Student: How does a small protein grip a surface where aromatic rings lie among charged side chains, so that it must cover nonpolar patches without stranding charges away from water? That is the problem on the flagellar protein FliL from Methylococcaceae.

The target is: MRKLLGILTLLLAMSSGTQAAEGKKSGSETEGPQYVKLESVIVNLEGRRHYLRAEIQLLVSDYAVAEKIKTNMPALRHALIMLFSGRNPEQISTAEEREKLRNEAKAEVAKVLEHYKAGKGFEDLFFTDFMVQ

The starting 78-residue minibinder is: SNFDFDKAVEEIPEEVKNAKDPKKKLIDFFERVIKESGGKGWKADMARRHLRMAKKMGSRAQLVDAAKVFKRAYKASQ

Predicted starting complex, target first:
Amino acid sequence: MRKLLGILTLLLAMSSGTQAAEGKKSGSETEGPQYVKLESVIVNLEGRRHYLRAEIQLLVSDYAVAEKIKTNMPALRHALIMLFSGRNPEQISTAEEREKLRNEAKAEVAKVLEHYKAGKGFEDLFFTDFMVQ
Amino acid sequence: SNFDFDKAVEEIPEEVKNAKDPKKKLIDFFERVIKESGGKGWKADMARRHLRMAKKMGSRAQLVDAAKVFKRAYKASQ
Repeated sequence: MRKLLGILTLLLAMSSGTQAAEGKKSGSETEGPQYVKLESVIVNLEGRRHYLRAEIQLLVSDYAVAEKIKTNMPALRHALIMLFSGRNPEQISTAEEREKLRNEAKAEVAKVLEHYKAGKGFEDLFFTDFMVQ
Repeated sequence: SNFDFDKAVEEIPEEVKNAKDPKKKLIDFFERVIKESGGKGWKADMARRHLRMAKKMGSRAQLVDAAKVFKRAYKASQ
């Protein structure tokens, strides 16, 4: 009983953070702002001695916008890969430099979504993992 | 001046989860981050973005999710 409850608690904690769109919250899924997770993007940086691994969350106004984002996910991922590839690792190392890159990524996502007539309701972009190795 | 950003950010998801008024708790937290950062820089900017959307959230689950995303984004920006 206690071991089973411990496992259940861990699973609930894992599911509530990054997978809110995947069903357990059906009553709240169609109301208000939502986060849509992009799986990690991994790219080579300038000189191919380093790579960037970035995890991204998109903030959207409601569930319907989230579904449009998911439909256009391949185009969004491609655009972000192109944006991040070949960057100078020395120019993405501070919080302020990463904020500049975040704004560029936000603008690129907005541009892609507008091209597909899915830009309404895209509110913001956040890095939830950002590692240069 | 004595505000521990790292500790406050670490604790906020659980504080929102357990609060009598989770929306007020989260809004107060973001306003505190903005104030204690001097209203400028990436901490304040990030808190403002989350604050705007938190005001539109209605459920405890949504508000806890927002706190968790802020926590992860904060750590990723350091």

Tutor: All structures and binding outcomes here are computed predictions, not measurements. Each round modifies the current lead, the best design so far.

Student: My claim is that R49Q/V69L/R72M/A76E and the starting design bind about equally. True or false?

Tutor: False; predicted binding is far worse. Originally, binder Arg49 and Arg72 form salt bridges with the target, while Val69 meets target Tyr35 and Ala76 lies against target Asp129. A glutamate beside that aspartate might be repelled, but the variant cannot be placed reliably, and no single replacement can be blamed.

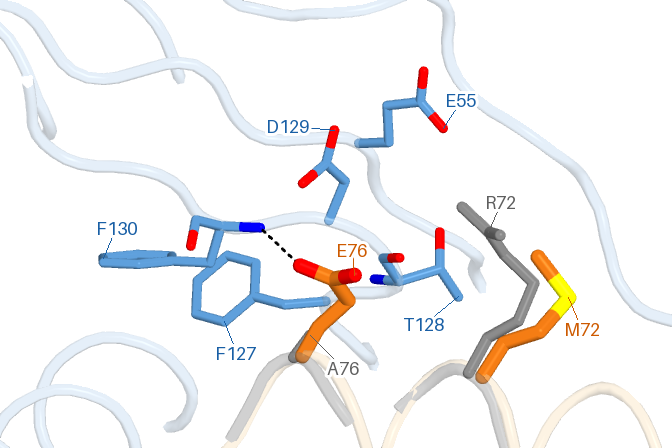
A76E and R72M near target Glu55, Thr128 and Asp129, with old side chains gray, new ones orange and target residues blue. Throughout, dashed lines are the polar contacts of just the one model drawn; only those that persist from model to model count as bonds in the text.

Student: How does D65E look for binding?

Tutor: Unremarkable, with predicted binding about unchanged. Either acid at this position on the binder's fourth helix only grazes target Tyr35. The starting design stays.

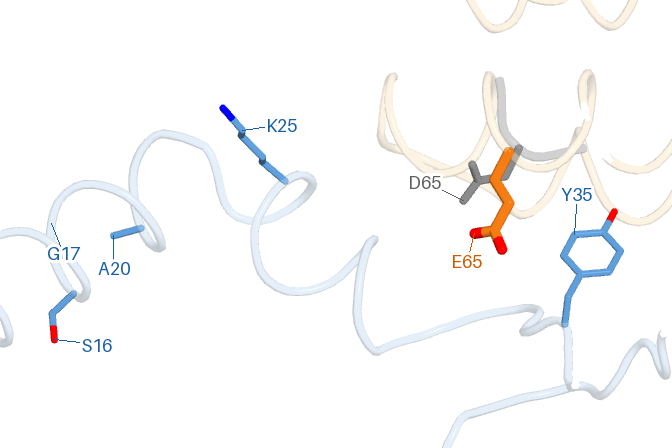
D65E with target residues including Lys25 and Tyr35.

Student: Should R72P be avoided?

Tutor: Not necessarily; it is predicted to be neutral, and is not kept. Binder position 72 loses its salt bridge to target Glu55 but still touches Thr128. Proline also tends to disturb helices, so the contacts do not explain this tolerance.

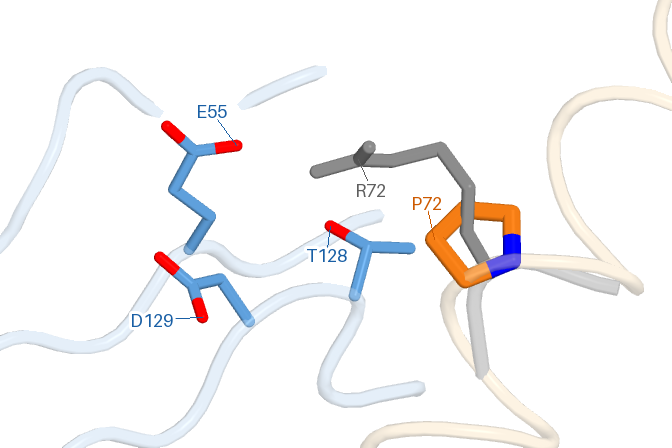
R72P beside target Glu55, Thr128 and Asp129.

Student: Describe the binding consequence of M53W.

Tutor: Improvement, as modelled. Met53, on the binder's third helix, touches target Pro33, Leu59 and Glu123. Tryptophan keeps the latter two, and binder Arg49 loses its bridge to target Asp124. The broad ring may cover Leu59 better, though the contacts show no obvious gain. This becomes the current lead.

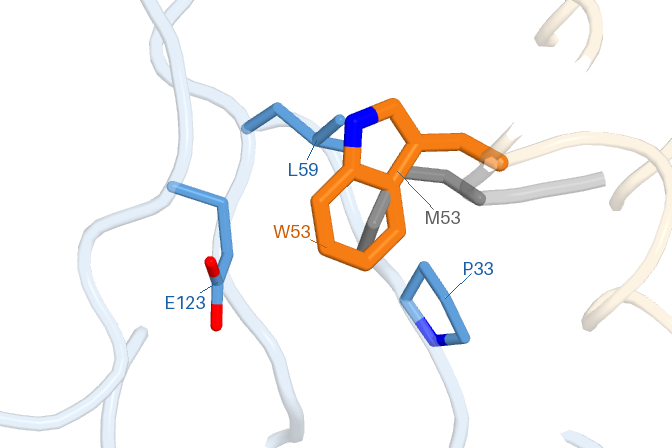
M53W among target Pro33, Leu59 and Glu123.

Student: Is binding gained or reduced with R72T?

Tutor: Reduced, sharply, in the prediction. In this lead, binder Arg72 pairs with target Glu55 and hydrogen-bonds to the Thr128 backbone; threonine merely rests against Thr128. Those bonds may matter here, but proline gives up the bridge harmlessly in the starting design, so charge pairing is an incomplete explanation.

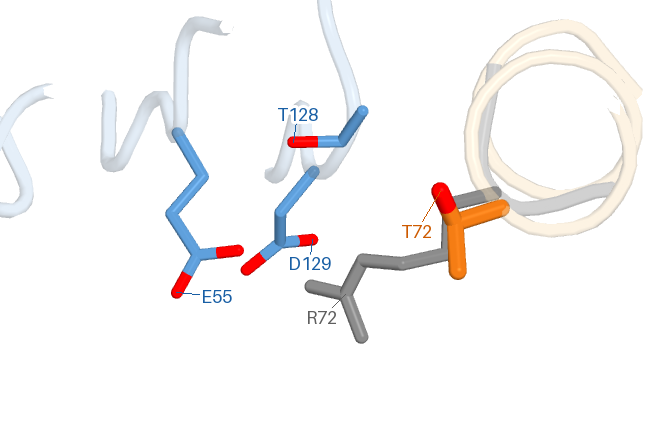
R72T beside target Glu55, Thr128 and Asp129.

Student: R49S and the current lead bind about equally. True or false?

Tutor: False; the variant is expected to bind far worse. Binder Arg49 bridges to target Glu99 and lies against Phe126 and the similarly charged Arg102. Serine keeps Phe126 and hydrogen-bonds to target Asp124, but binder Asp45 now sits near Glu99. Trading attraction for repulsion between acids may be the cost.

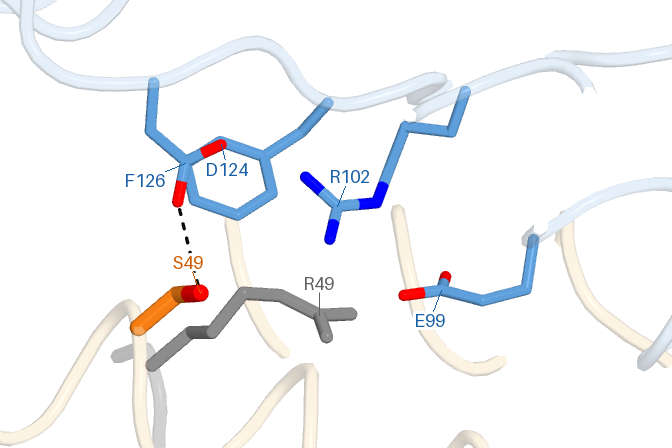
R49S with target Glu99, Arg102, Asp124 and Phe126.

Student: How does A66K look?

Tutor: Poor; computed binding deteriorates greatly. Binder Ala66 nestles against target Tyr35. Lysine hydrogen-bonds to that tyrosine, but binder Met57 loses touch with it, and binder Val69 leaves target Gln57. The long side chain probably crowds a snug spot.

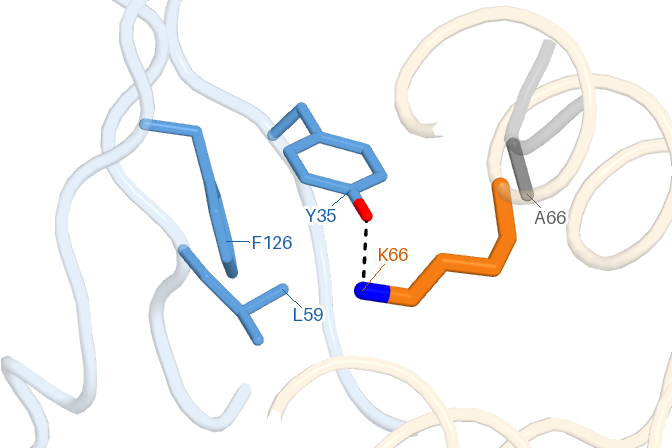
A66K near target Tyr35, Leu59 and Phe126.

Student: Should Q62K/D65L/A66V/V69K be avoided?

Tutor: Yes, predicted binding drops steeply. In the lead, binder Ala66 and Val69 sit against target Tyr35, while Gln62 and Asp65 only skim the target. Added bulk and charge around that ring could be responsible, but without a trustworthy model of the complex, the cause stays open.

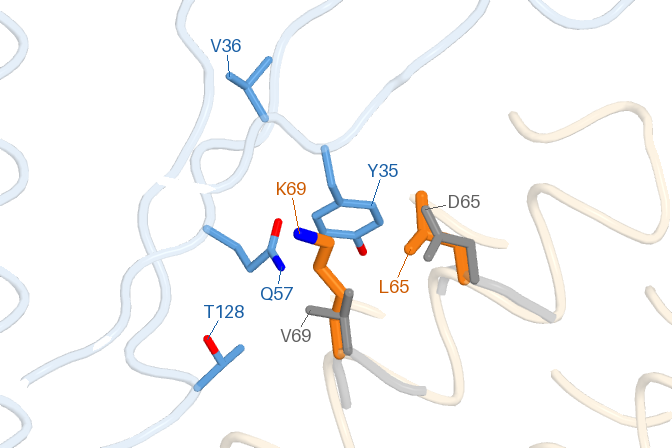
V69K and D65L, laid onto the earlier design's pose, near target Tyr35, Val36, Gln57 and Thr128.

Student: Give me a verdict on the effect of D65E, now alongside binder Trp53.

Tutor: None, by the prediction. Glutamate reaches target Tyr35 more fully than aspartate does, but that brings no clear benefit, and the lead stays.

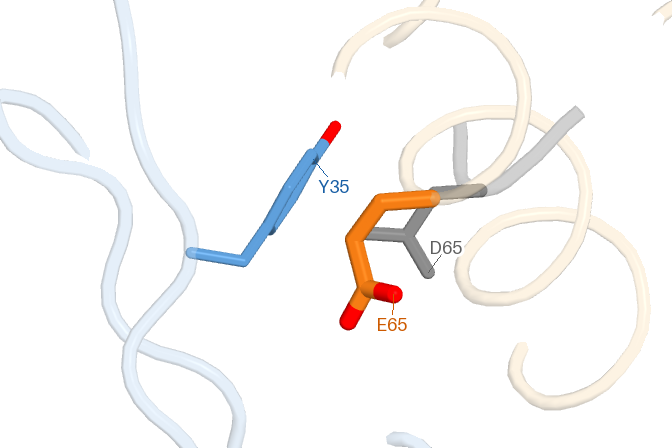
D65E beside target Tyr35.

Student: Is binding gained or reduced with R72E?

Tutor: Reduced, as modelled. The binder keeps touching target Thr128 but loses its bonds to that backbone and to Glu55. An acid near Glu55 seems unfavorable, yet it costs less than threonine, perhaps because glutamate suits a helix better.

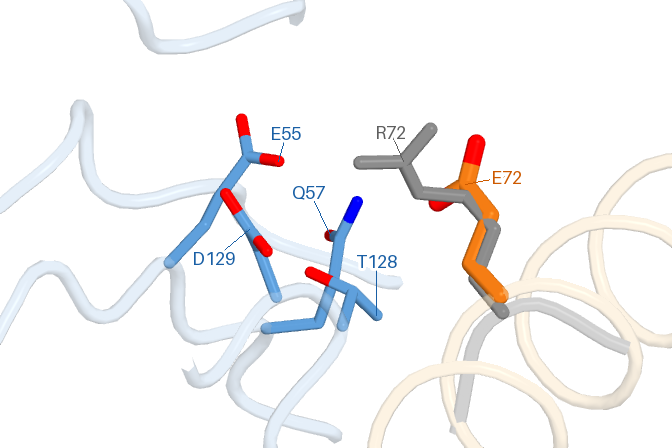
R72E with target Glu55, Gln57, Thr128 and Asp129.

Student: D45N/R49S/W53M/D65E binds about as well as the current lead. True or false?

Tutor: False; it is predicted to bind far better, and all four replacements carry forward. Binder Asn45 hydrogen-bonds to target Glu99, where Asp45 has no steady partner. Ser49 trades arginine's Glu99 bridge for a hydrogen bond to target Asp124, Met53 regains target Pro33, and Glu65 leans on target Tyr35. Binder Trp42 and Met46 also reach target Glu99 and Phe126 respectively, and binder His50 hydrogen-bonds to Tyr35.

Why does serine fare differently now? Plausibly, neutral Asn45 removes the repulsion seen with R49S alone, though no variant isolates that replacement.

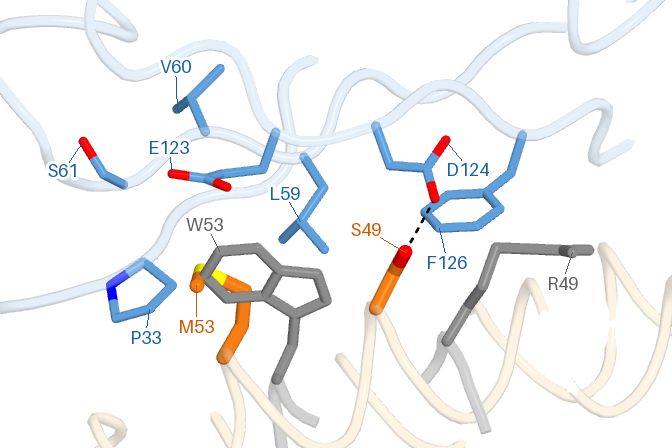
R49S and W53M with target Pro33, Leu59, Glu123, Asp124 and Phe126.

Student: How does K56N/R72A/A76L/Q78F look for binding?

Tutor: Poor; modelled binding falls a long way. Binder position 72 loses its bridge to target Glu55, and position 78 its faint touch on target Arg98. Asn56 still meets target Pro33, and Leu76, like alanine, meets target Phe127, Thr128 and Asp129. The lost bridge or leucine's bulk might contribute, but their effects cannot be separated.

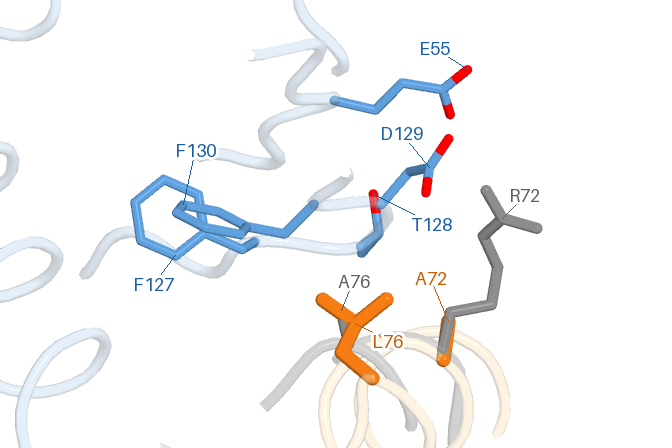
A76L and R72A near target Glu55 and Phe127 through Phe130.

Student: Should S77M be avoided?

Tutor: No, it boosts predicted binding and joins the current lead. Ser77, at the end of the binder's fourth helix, only brushes target Ala95. Methionine lies along target Arg98 and Glu99. Charged side chains have nonpolar stems, which a flexible hydrophobic residue can plausibly cover.

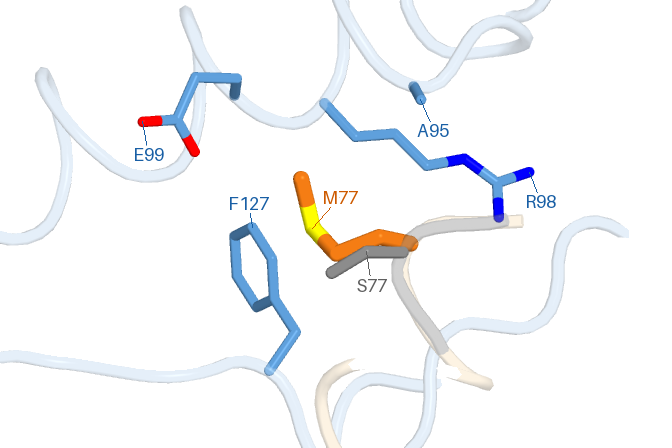
S77M with target Ala95, Arg98, Glu99 and Phe127.

Student: What consequence does S59T have?

Tutor: None is predicted. Serine and threonine in this binder loop both scarcely reach target Ser28, so the extra methyl group probably has little to do. Ser59 stays.

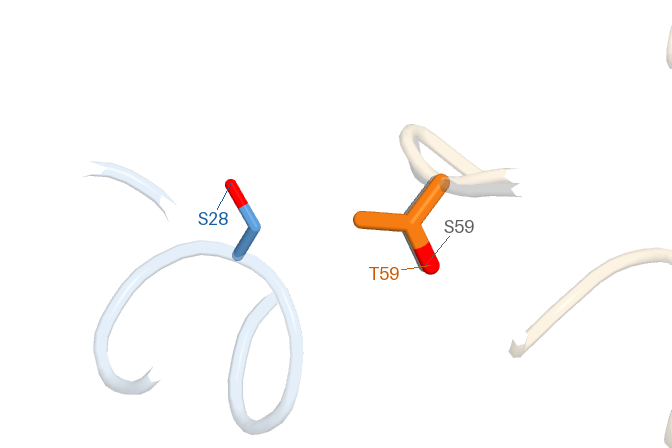
S59T beside target Ser28.

Student: Is binding gained or reduced with N45Q/K56G/A73M/A76S?

Tutor: Greatly reduced, as computed. Binder Gln45 loses asparagine's hydrogen bond to target Glu99, and Gly56 keeps little of lysine's contact with target Pro33. Binder Met73 engages target Phe126 more than alanine does, and Ser76 adds a hydrogen bond to the target's Phe127 backbone, but binder His50 and Met57 come off target Tyr35. The losses apparently outweigh the gains, with no single culprit identifiable.

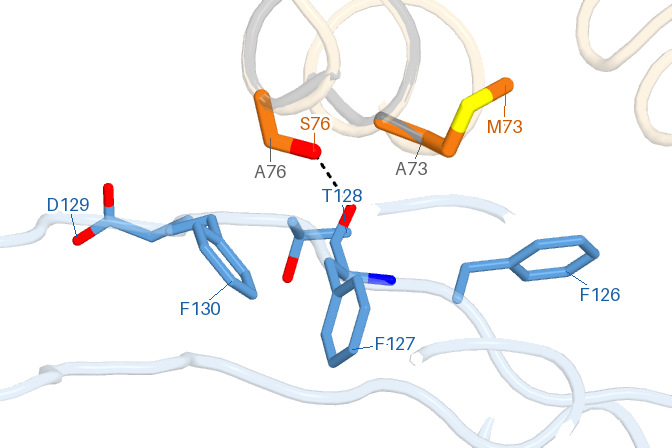
A76S and A73M near target Phe126 through Phe130, with the old binder laid onto the new pose.

Student: W42N and the current lead bind about equally. True or false?

Tutor: False; expected binding is far weaker. Trp42, on the binder's third helix, spans target Ala95 and Glu99. Asparagine reaches only Glu99, and binder Met57 leaves target Tyr35, although Met77 gains target Phe127. The large ring likely covers the target helix as a small amide cannot.

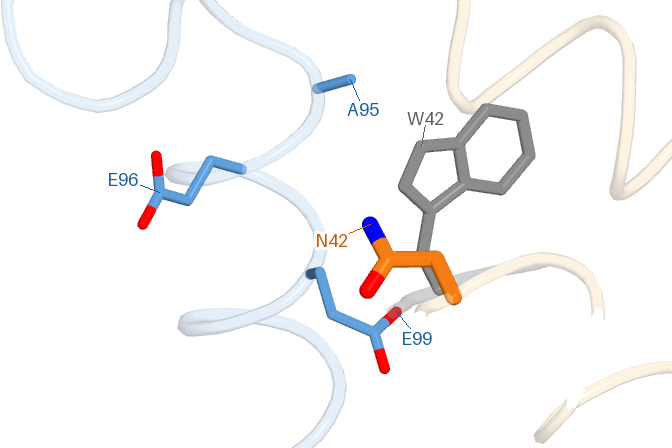
W42N beside target Ala95, Glu96 and Glu99.

Student: How does H50L look?

Tutor: Unremarkable; predicted binding is about the same, and His50 stays. Leucine retains contact with target Tyr35 and Phe126 but loses the hydrogen bond to Tyr35. Binder Met57 and Ala66 also leave that ring, while Val69 swaps target Gln57 for Phe126. Filling this space may matter more than the hydrogen bond.

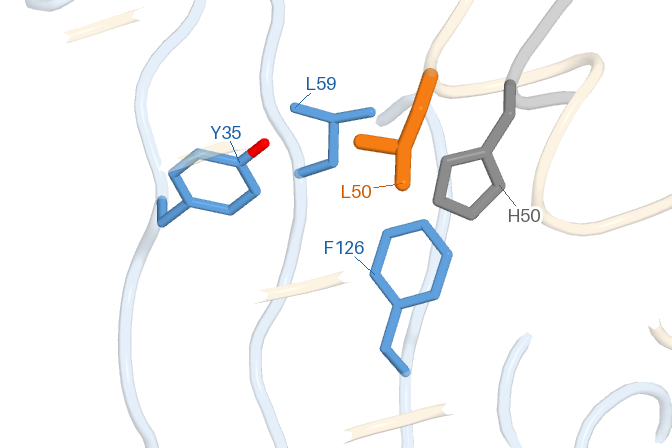
H50L among target Tyr35, Leu59 and Phe126.

Student: Which design ranks highest overall?

Tutor: The one carrying D45N/R49S/D65E/S77M, which has a confidently modelled interface and is predicted to bind far better than the start.

Its sequence is: SNFDFDKAVEEIPEEVKNAKDPKKKLIDFFERVIKESGGKGWKANMARSHLRMAKKMGSRAQLVEAAKVFKRAYKAMQ

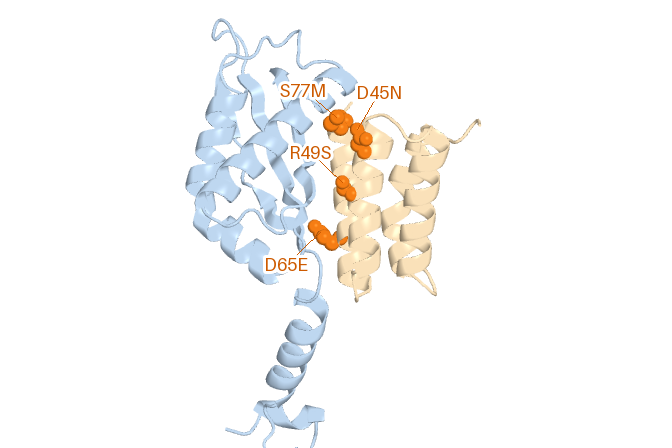
The final complex, with the target pale blue, the binder pale orange and side chains that differ from the start as orange spheres.

Student: So what does this target want from a binder?

Tutor: The predictions favor a largely nonpolar center: binder Met46, His50, Met53, Met57, Ala66 and Val69 over target Pro33, Tyr35, Leu59 and Phe126. Position 50 also accepts leucine, and position 53 does well with tryptophan in the starting background. Against the target helix around Glu99, they favor large hydrophobic residues, Trp42 and Met77.

For the target's acids, they favor neutral Asn45 and Ser49 together, bonding to Glu99 and Asp124, while binder Arg52, never varied, pairs with Glu123. Arginine is the safest choice at binder position 72, although its salt bridge is absent from the final model. Small Ala76 fits against the target strand, but is only ever changed alongside other positions.

They disfavor Ser49 with Asp45 left in place, lysine at 66, threonine or glutamate at 72, and asparagine at 42. Conservative replacements at binder positions 59 and 65 make little predicted difference.